The starting design is an antibody Fv modelled against a nucleotidyltransferase family protein from a Lentisphaeria bacterium, where it sits across a helix and the loop leading into it. The effects described here are computed, not measured: they come from predicted structures assessed at the binding interface.

Target sequence, possibly a single domain of the protein: MTQLDRLRLLKEDILRIVRKHNADKVYVFGSCARGEDTPESDVDLLVDFNQNASLFDQVYIQNEMHSLLECKVDVVSRRGLHPYIRRRVLAEAVEL

Starting heavy and light variable domains, each numbered sequentially: VH: EVQLVESGGGLIQPGGSLRLSCAASGLTFSESIMSWVRQAPGKGLEWVSVIGLYGYALYADSVKGRFTISRDNSKNTLYLQMNSLRAEDTAVYYCARANNYLDSWGQGTLVTVSS VL: DIQMTQSPSSLSASVGDRVTITCQASQDIYYHVNWYQQKPGKAPKLLIYDATSLQTGVPSRFSGSGSGTDFTFTISSLQPEDIATYYCQQDRQAPITFGQGTRLEIK

Predicted complex (target, then binder):
């Protein structure tokens, strides 16, 4: 089972977490989205925050995702994507 | 009540390293997001870093790659490892609890980077 | 990065005066501004969070208003113990940024 398959099985829990913290949508990117994940790969999540969000919503989502997934999770916001990687990340992102 | 006590400040030469500690009490440390904020003498406040419950961290660009925030929940202690120190890092460093906003602050510890 | 610009940089007022400090964000931060008081030689203290909410234990003479890019901090009747530097701060996004501070003195 790939990590992407696992994330899809947990979709309802993942969406509940992001919606609890001022976010509307979540996407998977990086090695998990490309099907290239290894046991040492991070789970990389891109989150679309609404207007009520603060920086702390990103930190809270990471905290809860770490608890749910029991692995290293990186959470980035669409707005906070570095310009250099933005095109690449958005091109490979898979919506949950 | 919440108490945050910073330590580890001092005089260091440029290029040196220093590790700051913040001992926390009167709170559930393992459930608290924590932050470092600094203030150069006679200057304003500058955010340095924030850390989540499991080591997820964000940094100001001015310190990224040189400073590392960490925590030991078993000791109720926050750390800041500062490497490749520069004169512009001279400041009082405050430890703060960052649950939605910086609601509790320590008294700070002075770091002076000078030849 | 979001820049926070405070006005004025310093001001003098008499006990009992109404004091107003403004803060302008370089982009829309909605209501994500906080206000801090720092007395000489002390750590900052949170007074107002999310533009308008008064932190527990803070006297009601302190208030905040505004949204978007323009924010105001007000002391309705200045007291002697309000001598301090006041900072606005945004946490809409990283990096967290502060205004340059407003030094308040009593005439």
């Amino acid at each position: 089972m790939t990590q992407l398959d696992r994330l899809r099985l947990l979709k309802e829990d993942i969406l509940r977490i992001v919606r609890k913290h001022n976010a509307d949508k979540v996407y998977v990117f990086g090695s998990c989205a490309r099907g290239e994940d290894t046991p040492e790969s991070d789970v990389d999540l891109l989150v679309d925050f609404n207007q009520n969000a603060s920086l702390f919503d990103q930190v809270y989502i990471q905290n809860e995702m770490h608890s749910l997934l029991e692995c290293k999770v990186d959470v980035v916001s669409r707005r906070g994507l570095h310009p250099y990687i933005r095109r690449r990340v958005l091109a490979e992102a898979v919506e949950l | 009540e919440v108490q945050l006590v910073e330590s580890g400040g001092g005089l260091i030469q440029p290029g040196g390293s220093l590790r700051l500690s913040c001992a926390a009490s009167g709170l559930t440390f393992s459930e608290s997001i924590m932050s470092w904020v600094r203030q150069a003498p006679g200057k304003g406040l500058e955010w340095v870093s924030v850390i989540g419950l499991y080591g997820y961290a964000l940094y100001a660009d001015s310190v990224k790659g040189r400073f590392t925030i960490s925590r030991d929940n078993s000791k109720n202690t926050l750390y800041l490892q500062m490497n490749s120190l520069r004169a512009e890092d001279t400041a009082v460093y405050y430890c703060a609890r960052a649950n939605n906003y910086l609601d509790s602050w320590g008294q700070g510890t002075l770091v002076t980077v000078s030849s | 990065d979001i820049q926070m610009t405070q006005s004025p940089s310093s001001l003098s007022a008499s006990v009992g005066d109404r004091v107003t400090i403004t803060c302008q964000a370089s982009q829309d931060i909605y209501y994500h501004v906080n206000w801090y008081q720092q007395k000489p030689g002390k750590a900052p203290k949170l007074l107002i969070y999310d533009a308008t909410s008064l932190q527990t234990g803070v006297p009601s003479r302190f208030s905040g208003s505004g949204s978007g890019t323009d924010f105001t901090f007000t002391i309705s009747s200045l007291q002697p113990e309000d001598i301090a530097t006041y900072y606005c701060q945004q946490d809409r996004q990283a990096p967290i940024t502060f205004g340059q501070g407003t030094r308040l003195e009593i005439k």

The light chain holds the target's loop, Asn50 to Ser54, largely through hydrogen bonds from light Tyr31, His32 and Arg92 to its backbone. Where the helix begins, light Asp91 and Arg92 bond backbone to backbone with target Leu55, while light Asp91 and heavy Ala98 lie against target Phe56. Heavy Ile33, Asn100 and the CDR-H2 loop follow the helix onward to His66. Each variant is compared with the working design, the best one up to that point.

Leucine in place of heavy Ile33, in CDR-H1, comes out about level in the prediction. Both isomers rest against target Val59 and Tyr60, although heavy Asn100 loses its packing with Tyr60 in the variant. This hydrophobic patch seems to accept either branching pattern, and isoleucine stays.

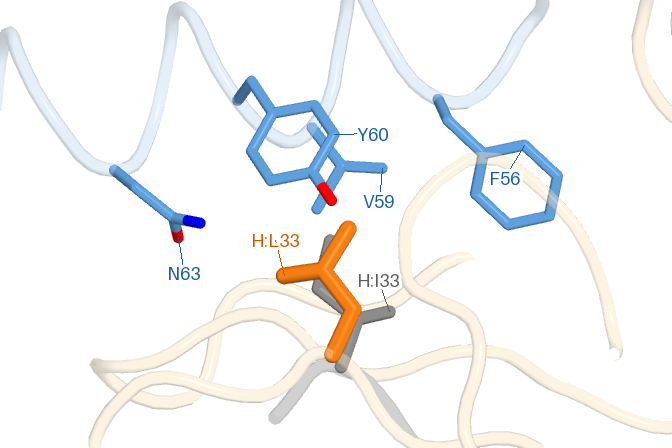
Leucine in place of heavy Ile33 near target Val59 and Tyr60, with the old side chain gray, the new one orange and target residues blue. Only one of the repeated predictions is pictured each time, with dashes for its possible hydrogen bonds; a bond that most other predictions lack is treated as absent in the text.

Arginine in place of light Tyr30, in CDR-L1, leaves the score essentially unchanged. It keeps the tyrosine's contact with target Gln51 and adds a hydrogen bond to Asn52. A bond on a polar loop may be worth little more than the bonds to water it replaces, and the substitution is not adopted.

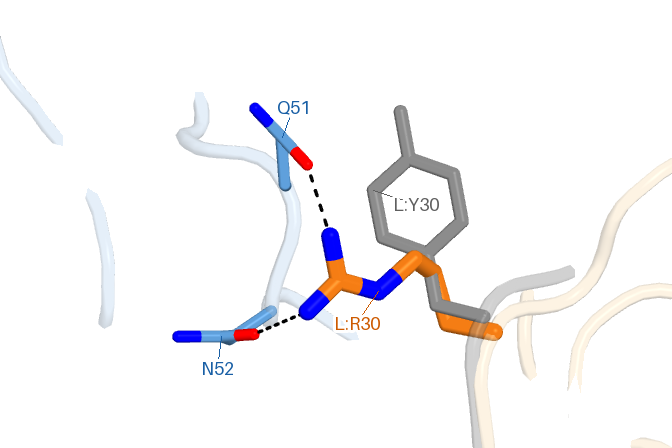
Arginine in place of light Tyr30, with target Gln51 and Asn52.

With glutamate in place of light Gln93, in CDR-L3, the variant comes out ahead in the prediction. The glutamine only grazes target Leu55 and Arg79, whereas the similarly sized glutamate forms a salt bridge with Arg79. Because light Arg92 also lies close to that arginine, the negative charge may ease repulsion between the two. Light Glu93 enters the working design.

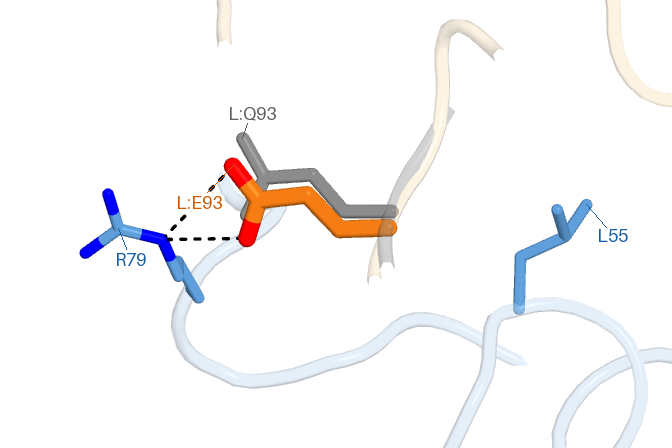
Glutamate in place of light Gln93, with target Leu55 and Arg79.

Phenylalanine in place of heavy Leu58, in CDR-H2, is inferior by the score. The leucine hardly reaches the helix, while the ring settles against target Leu55 and Gln58, and new contacts join heavy Ile33 to target Phe56 and light Ala94 to target Leu55. However, heavy Tyr56 loses its hydrogen bond to target Gln58 and its contact with Val59, and heavy Tyr54 loses a bond to target Ser67. The ring may be competing for space with Tyr56. Leucine is retained.

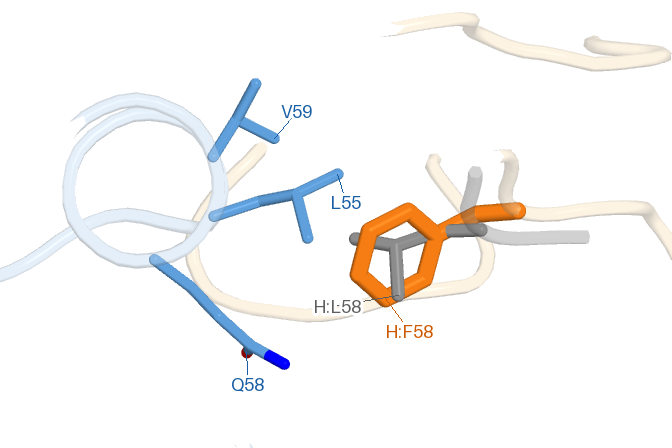
Phenylalanine in place of heavy Leu58, with target Leu55, Gln58 and Val59.

Isoleucine in place of heavy Tyr56, also in CDR-H2, proves superior by the score. The tyrosine lies against target Gln58, Val59, Gln62 and Val75, hydrogen bonding to Gln58 and the Val75 backbone. Isoleucine gives up those bonds, nestles against Gln62, Asn63 and His66, and bonds to Asn63 through its own backbone.

Its neighbours adjust too. Heavy Tyr54 leaves target His66 and gains a backbone bond to Asn63, heavy Leu53 moves from target Asn63 to Tyr60, and heavy Ile33 picks up target Phe56. The compact side chain probably lets the loop seat better around Asn63. Heavy Ile56 is carried forward.

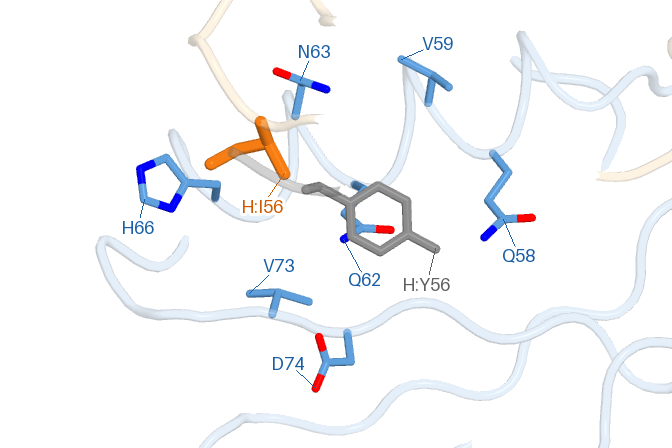
Isoleucine in place of heavy Tyr56, with target residues including Gln58, Gln62, Asn63 and His66.

Threonine in place of heavy Ile51 falls far behind in the prediction. This CDR-H2 isoleucine only brushes target Val59, and threonine makes no stable contact, so little is lost directly. The loop, however, slips partway back to its earlier arrangement: heavy Leu53 returns from target Tyr60 to Asn63, and heavy Tyr54 regains target His66 but loses Ser67 and its backbone bond to Asn63. Ile51 stays, and likely supports the loop from within, where a smaller, polar side chain would serve poorly.

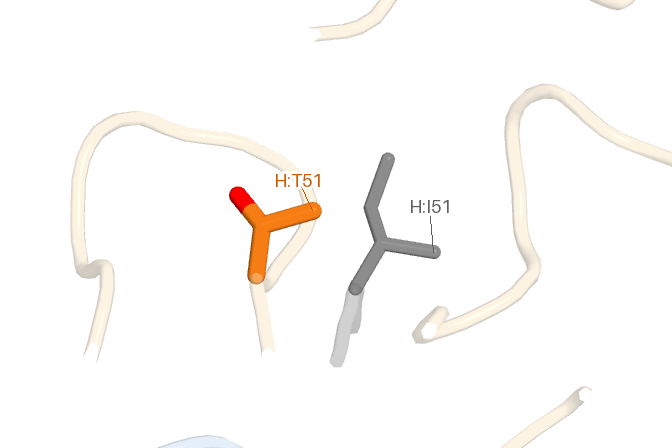
Threonine in place of heavy Ile51, with no target residue close enough to be drawn.

With leucine in place of heavy Ile56, the variant is markedly inferior by the score. Leucine keeps the contacts with target Gln62 and His66 and the backbone bond to Asn63, but no longer lies against Asn63. Further away, light Glu93 loses its contact and salt bridge with target Arg79. Isoleucine's branching next to the backbone may suit this spot better than leucine or tyrosine, though the local change hardly explains so large a drop. Ile56 remains.

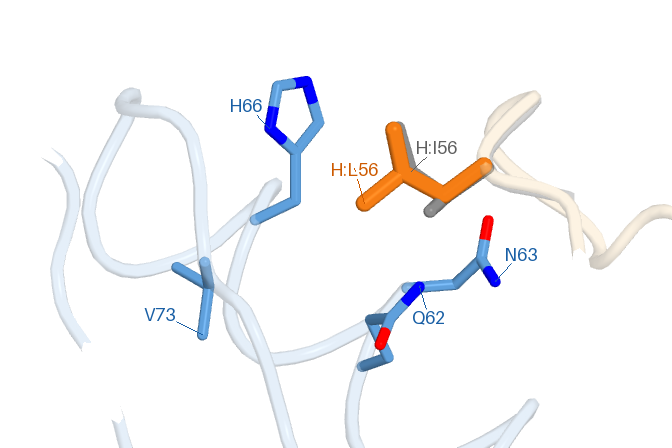
Leucine in place of heavy Ile56, with target Gln62, Asn63 and His66.

Phenylalanine in place of heavy Val50, at the start of CDR-H2, comes out well behind in the prediction. Valine sits just at the edge of target Phe56 and Val59, while the ring presses against Leu55 and Phe56, and light Glu93 loses its packing with target Arg79. The new hydrophobic contacts look favorable and do not account for the result, but the ring may crowd the space where the heavy and light chains meet the helix. Valine is kept.

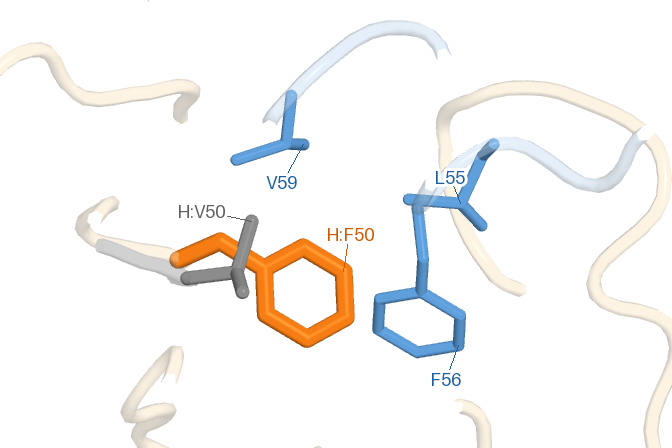
Phenylalanine in place of heavy Val50, with target Leu55, Phe56 and Val59.

Phenylalanine in place of light Tyr30 is on a par with the working design by the score. Either ring leans on target Gln51. Elsewhere, light Ile96 gains target Phe56, and light Glu93 loses its packing with target Arg79. Together with the arginine variant, this suggests that neither the hydroxyl nor the ring is essential here. Tyrosine stays.

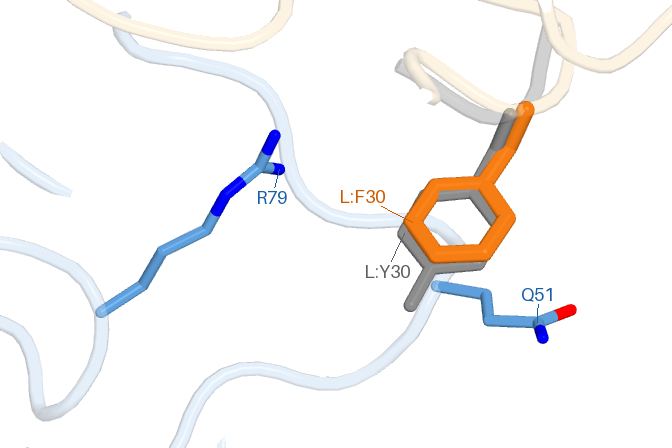
Phenylalanine in place of light Tyr30, with target Gln51 and Arg79.

Arginine in place of heavy Gly52 puts the variant far behind in the prediction. This CDR-H2 glycine lies just off target Val59 and Asn63, and with arginine the complex cannot be modelled with confidence. There are no reliable new contacts to interpret, but the loop plausibly runs too close to the helix to admit a long side chain. Glycine is retained.

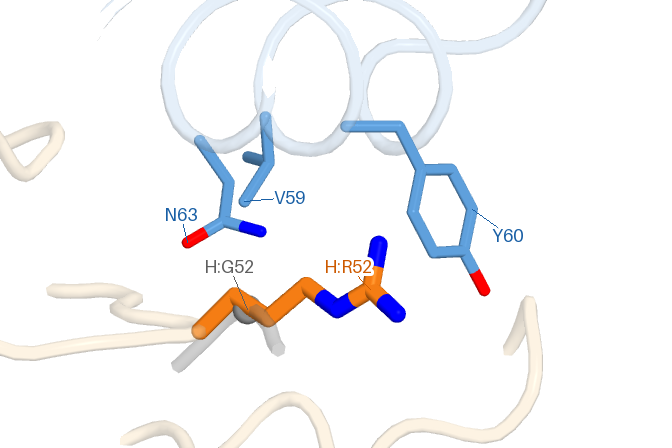
Arginine in place of heavy Gly52, with target Val59, Tyr60 and Asn63.

Proline in place of heavy Tyr54 is greatly inferior by the score. The tyrosine lies along target Asn63, Glu64 and Ser67 and bonds to Asn63 through its backbone, whereas proline holds no lasting contact. Heavy Gly55 and Ile56 also lose their backbone bonds to Asn63, while heavy Leu53 shifts from target Tyr60 onto Asn63. Proline lacks an amide hydrogen and restricts the backbone, so it probably distorts the turn that cradles Asn63. The substitution is dropped.

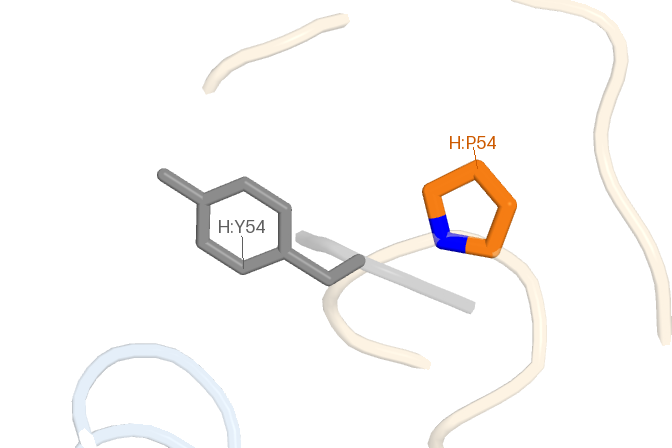
Proline in place of heavy Tyr54, with the old binder laid onto the new pose and no target residue near enough to draw.

Arginine in place of heavy Asn100, in CDR-H3, comes out ahead in the prediction. By this stage the asparagine no longer bonds to target Tyr60 and only skims Phe56, and arginine does no more. The gains lie elsewhere: heavy Leu53 adds a backbone bond to target Asn63, light Arg92 meets target Gln51, and light Ile96 meets target Phe56. The arginine's own contacts do not explain the improvement, which may reflect a small resettling of the whole Fv. Heavy Arg100 joins the working design.

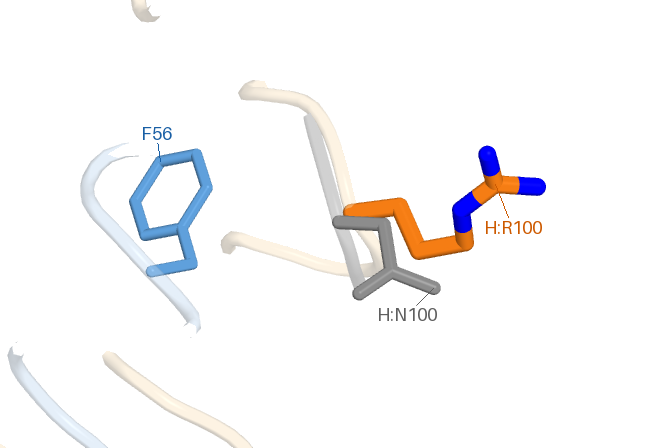
Arginine in place of heavy Asn100, with target Phe56.

Isoleucine in place of heavy Leu102, also in CDR-H3, makes no appreciable difference to the score. Both residues have only a glancing contact with target Phe56, and the variant loses the packing between light Arg92 and target Gln51. This peripheral position appears indifferent to the choice of isomer, and leucine stays.

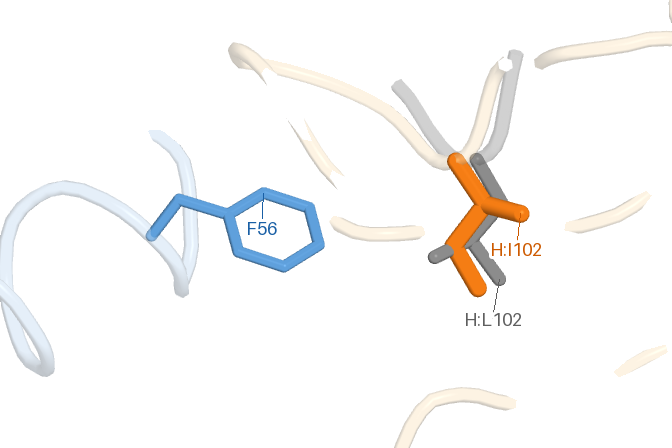
Isoleucine in place of heavy Leu102, with target Phe56.

Phenylalanine in place of heavy Leu58, tried on the present working design, comes out roughly even in the prediction. Leucine now rests on target Val59, and the ring extends that contact to Gln58 and Gln62 without costing its neighbours theirs. The earlier penalty may have vanished because heavy Tyr56 is gone, although heavy position 100 has also changed since then. The extra contact brings no advantage, so leucine is kept.

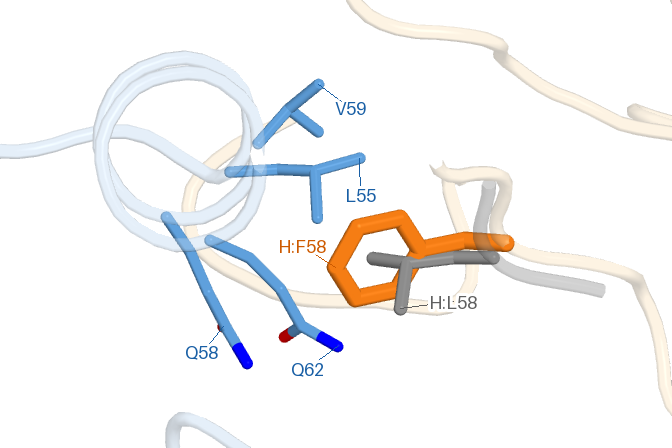
Phenylalanine in place of heavy Leu58, with target Leu55, Gln58, Val59 and Gln62.

With tyrosine in place of heavy Gly52, the variant is far inferior by the score. As with arginine, the glycine's close approach to target Val59 and Asn63 gives way to a complex that cannot be placed reliably. That two chemically different large residues fare alike points to a lack of room, or to a backbone shape that needs glycine. Gly52 remains.

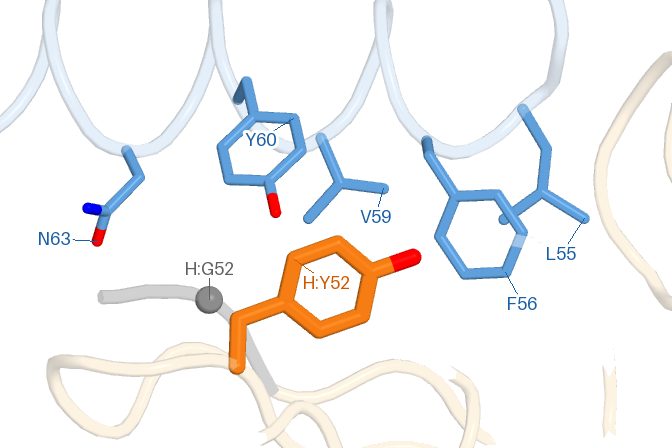
Tyrosine in place of heavy Gly52, with target residues including Val59, Tyr60 and Asn63.

Leucine in place of heavy Ala98, in CDR-H3, falls a long way behind in the prediction. The alanine already sits against target Phe56, and leucine yields no trustworthy model of the complex. A methyl group may be all that fits beside this ring, so alanine is retained.

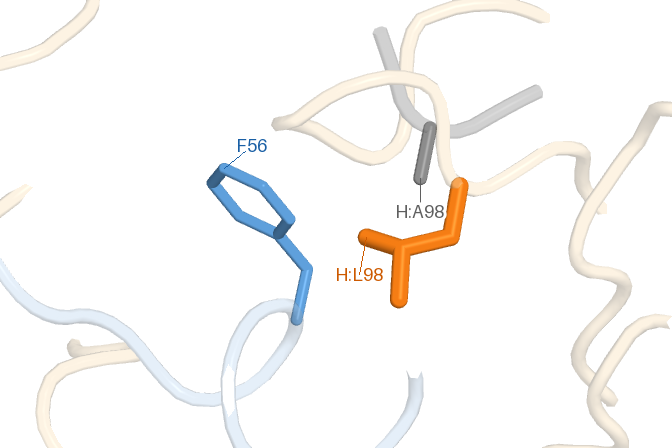
Leucine in place of heavy Ala98, with target Phe56.

The best design overall carries glutamate in place of light Gln93, isoleucine in place of heavy Tyr56 and arginine in place of heavy Asn100. It comes out far ahead of the starting design in the prediction, and its interface is modelled with confidence.

Final sequences: VH: EVQLVESGGGLIQPGGSLRLSCAASGLTFSESIMSWVRQAPGKGLEWVSVIGLYGIALYADSVKGRFTISRDNSKNTLYLQMNSLRAEDTAVYYCARANRYLDSWGQGTLVTVSS VL: DIQMTQSPSSLSASVGDRVTITCQASQDIYYHVNWYQQKPGKAPKLLIYDATSLQTGVPSRFSGSGSGTDFTFTISSLQPEDIATYYCQQDREAPITFGQGTRLEIK

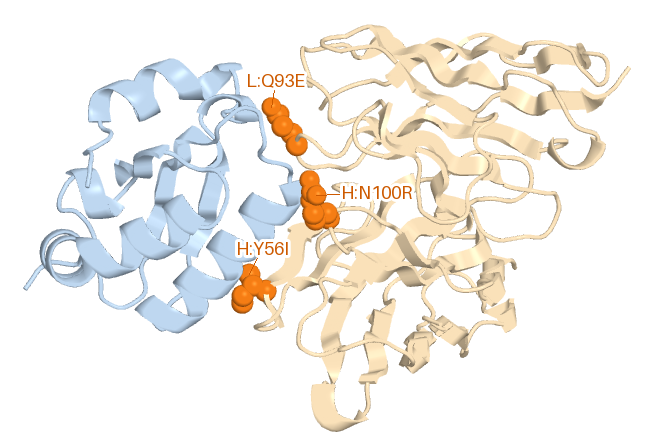
The whole final complex, with the target pale blue, the binder pale orange and the side chains that differ from the start as orange spheres.

Against this target, the predictions favor a binder that holds the loop by hydrogen bonds and fits closely along the helix. Light Tyr31, His32, Asp91 and Arg92 bond to the stretch from target Asn50 to Leu55, mostly to its backbone. Modestly sized hydrophobic residues, heavy Ile33, Leu53, Leu58 and Ala98 and light Ile96, cover target Leu55, Phe56, Val59 and Tyr60. The backbone of heavy residues 53 to 56 surrounds target Asn63, and does best with isoleucine at 51 and 56, glycine at 52 and tyrosine at 54. Glutamate is favored at light 93, near target Arg79, although its salt bridge is not a steady feature of the final model, and arginine is favored at heavy 100 for reasons that remain unclear.

Light 30 and heavy 33 and 102 tolerate the alternatives tried, while a ring at heavy 58 is neutral at best. The predictions argue against bulky side chains at heavy 50, 52 and 98, and against threonine at heavy 51, proline at heavy 54 and leucine at heavy 56.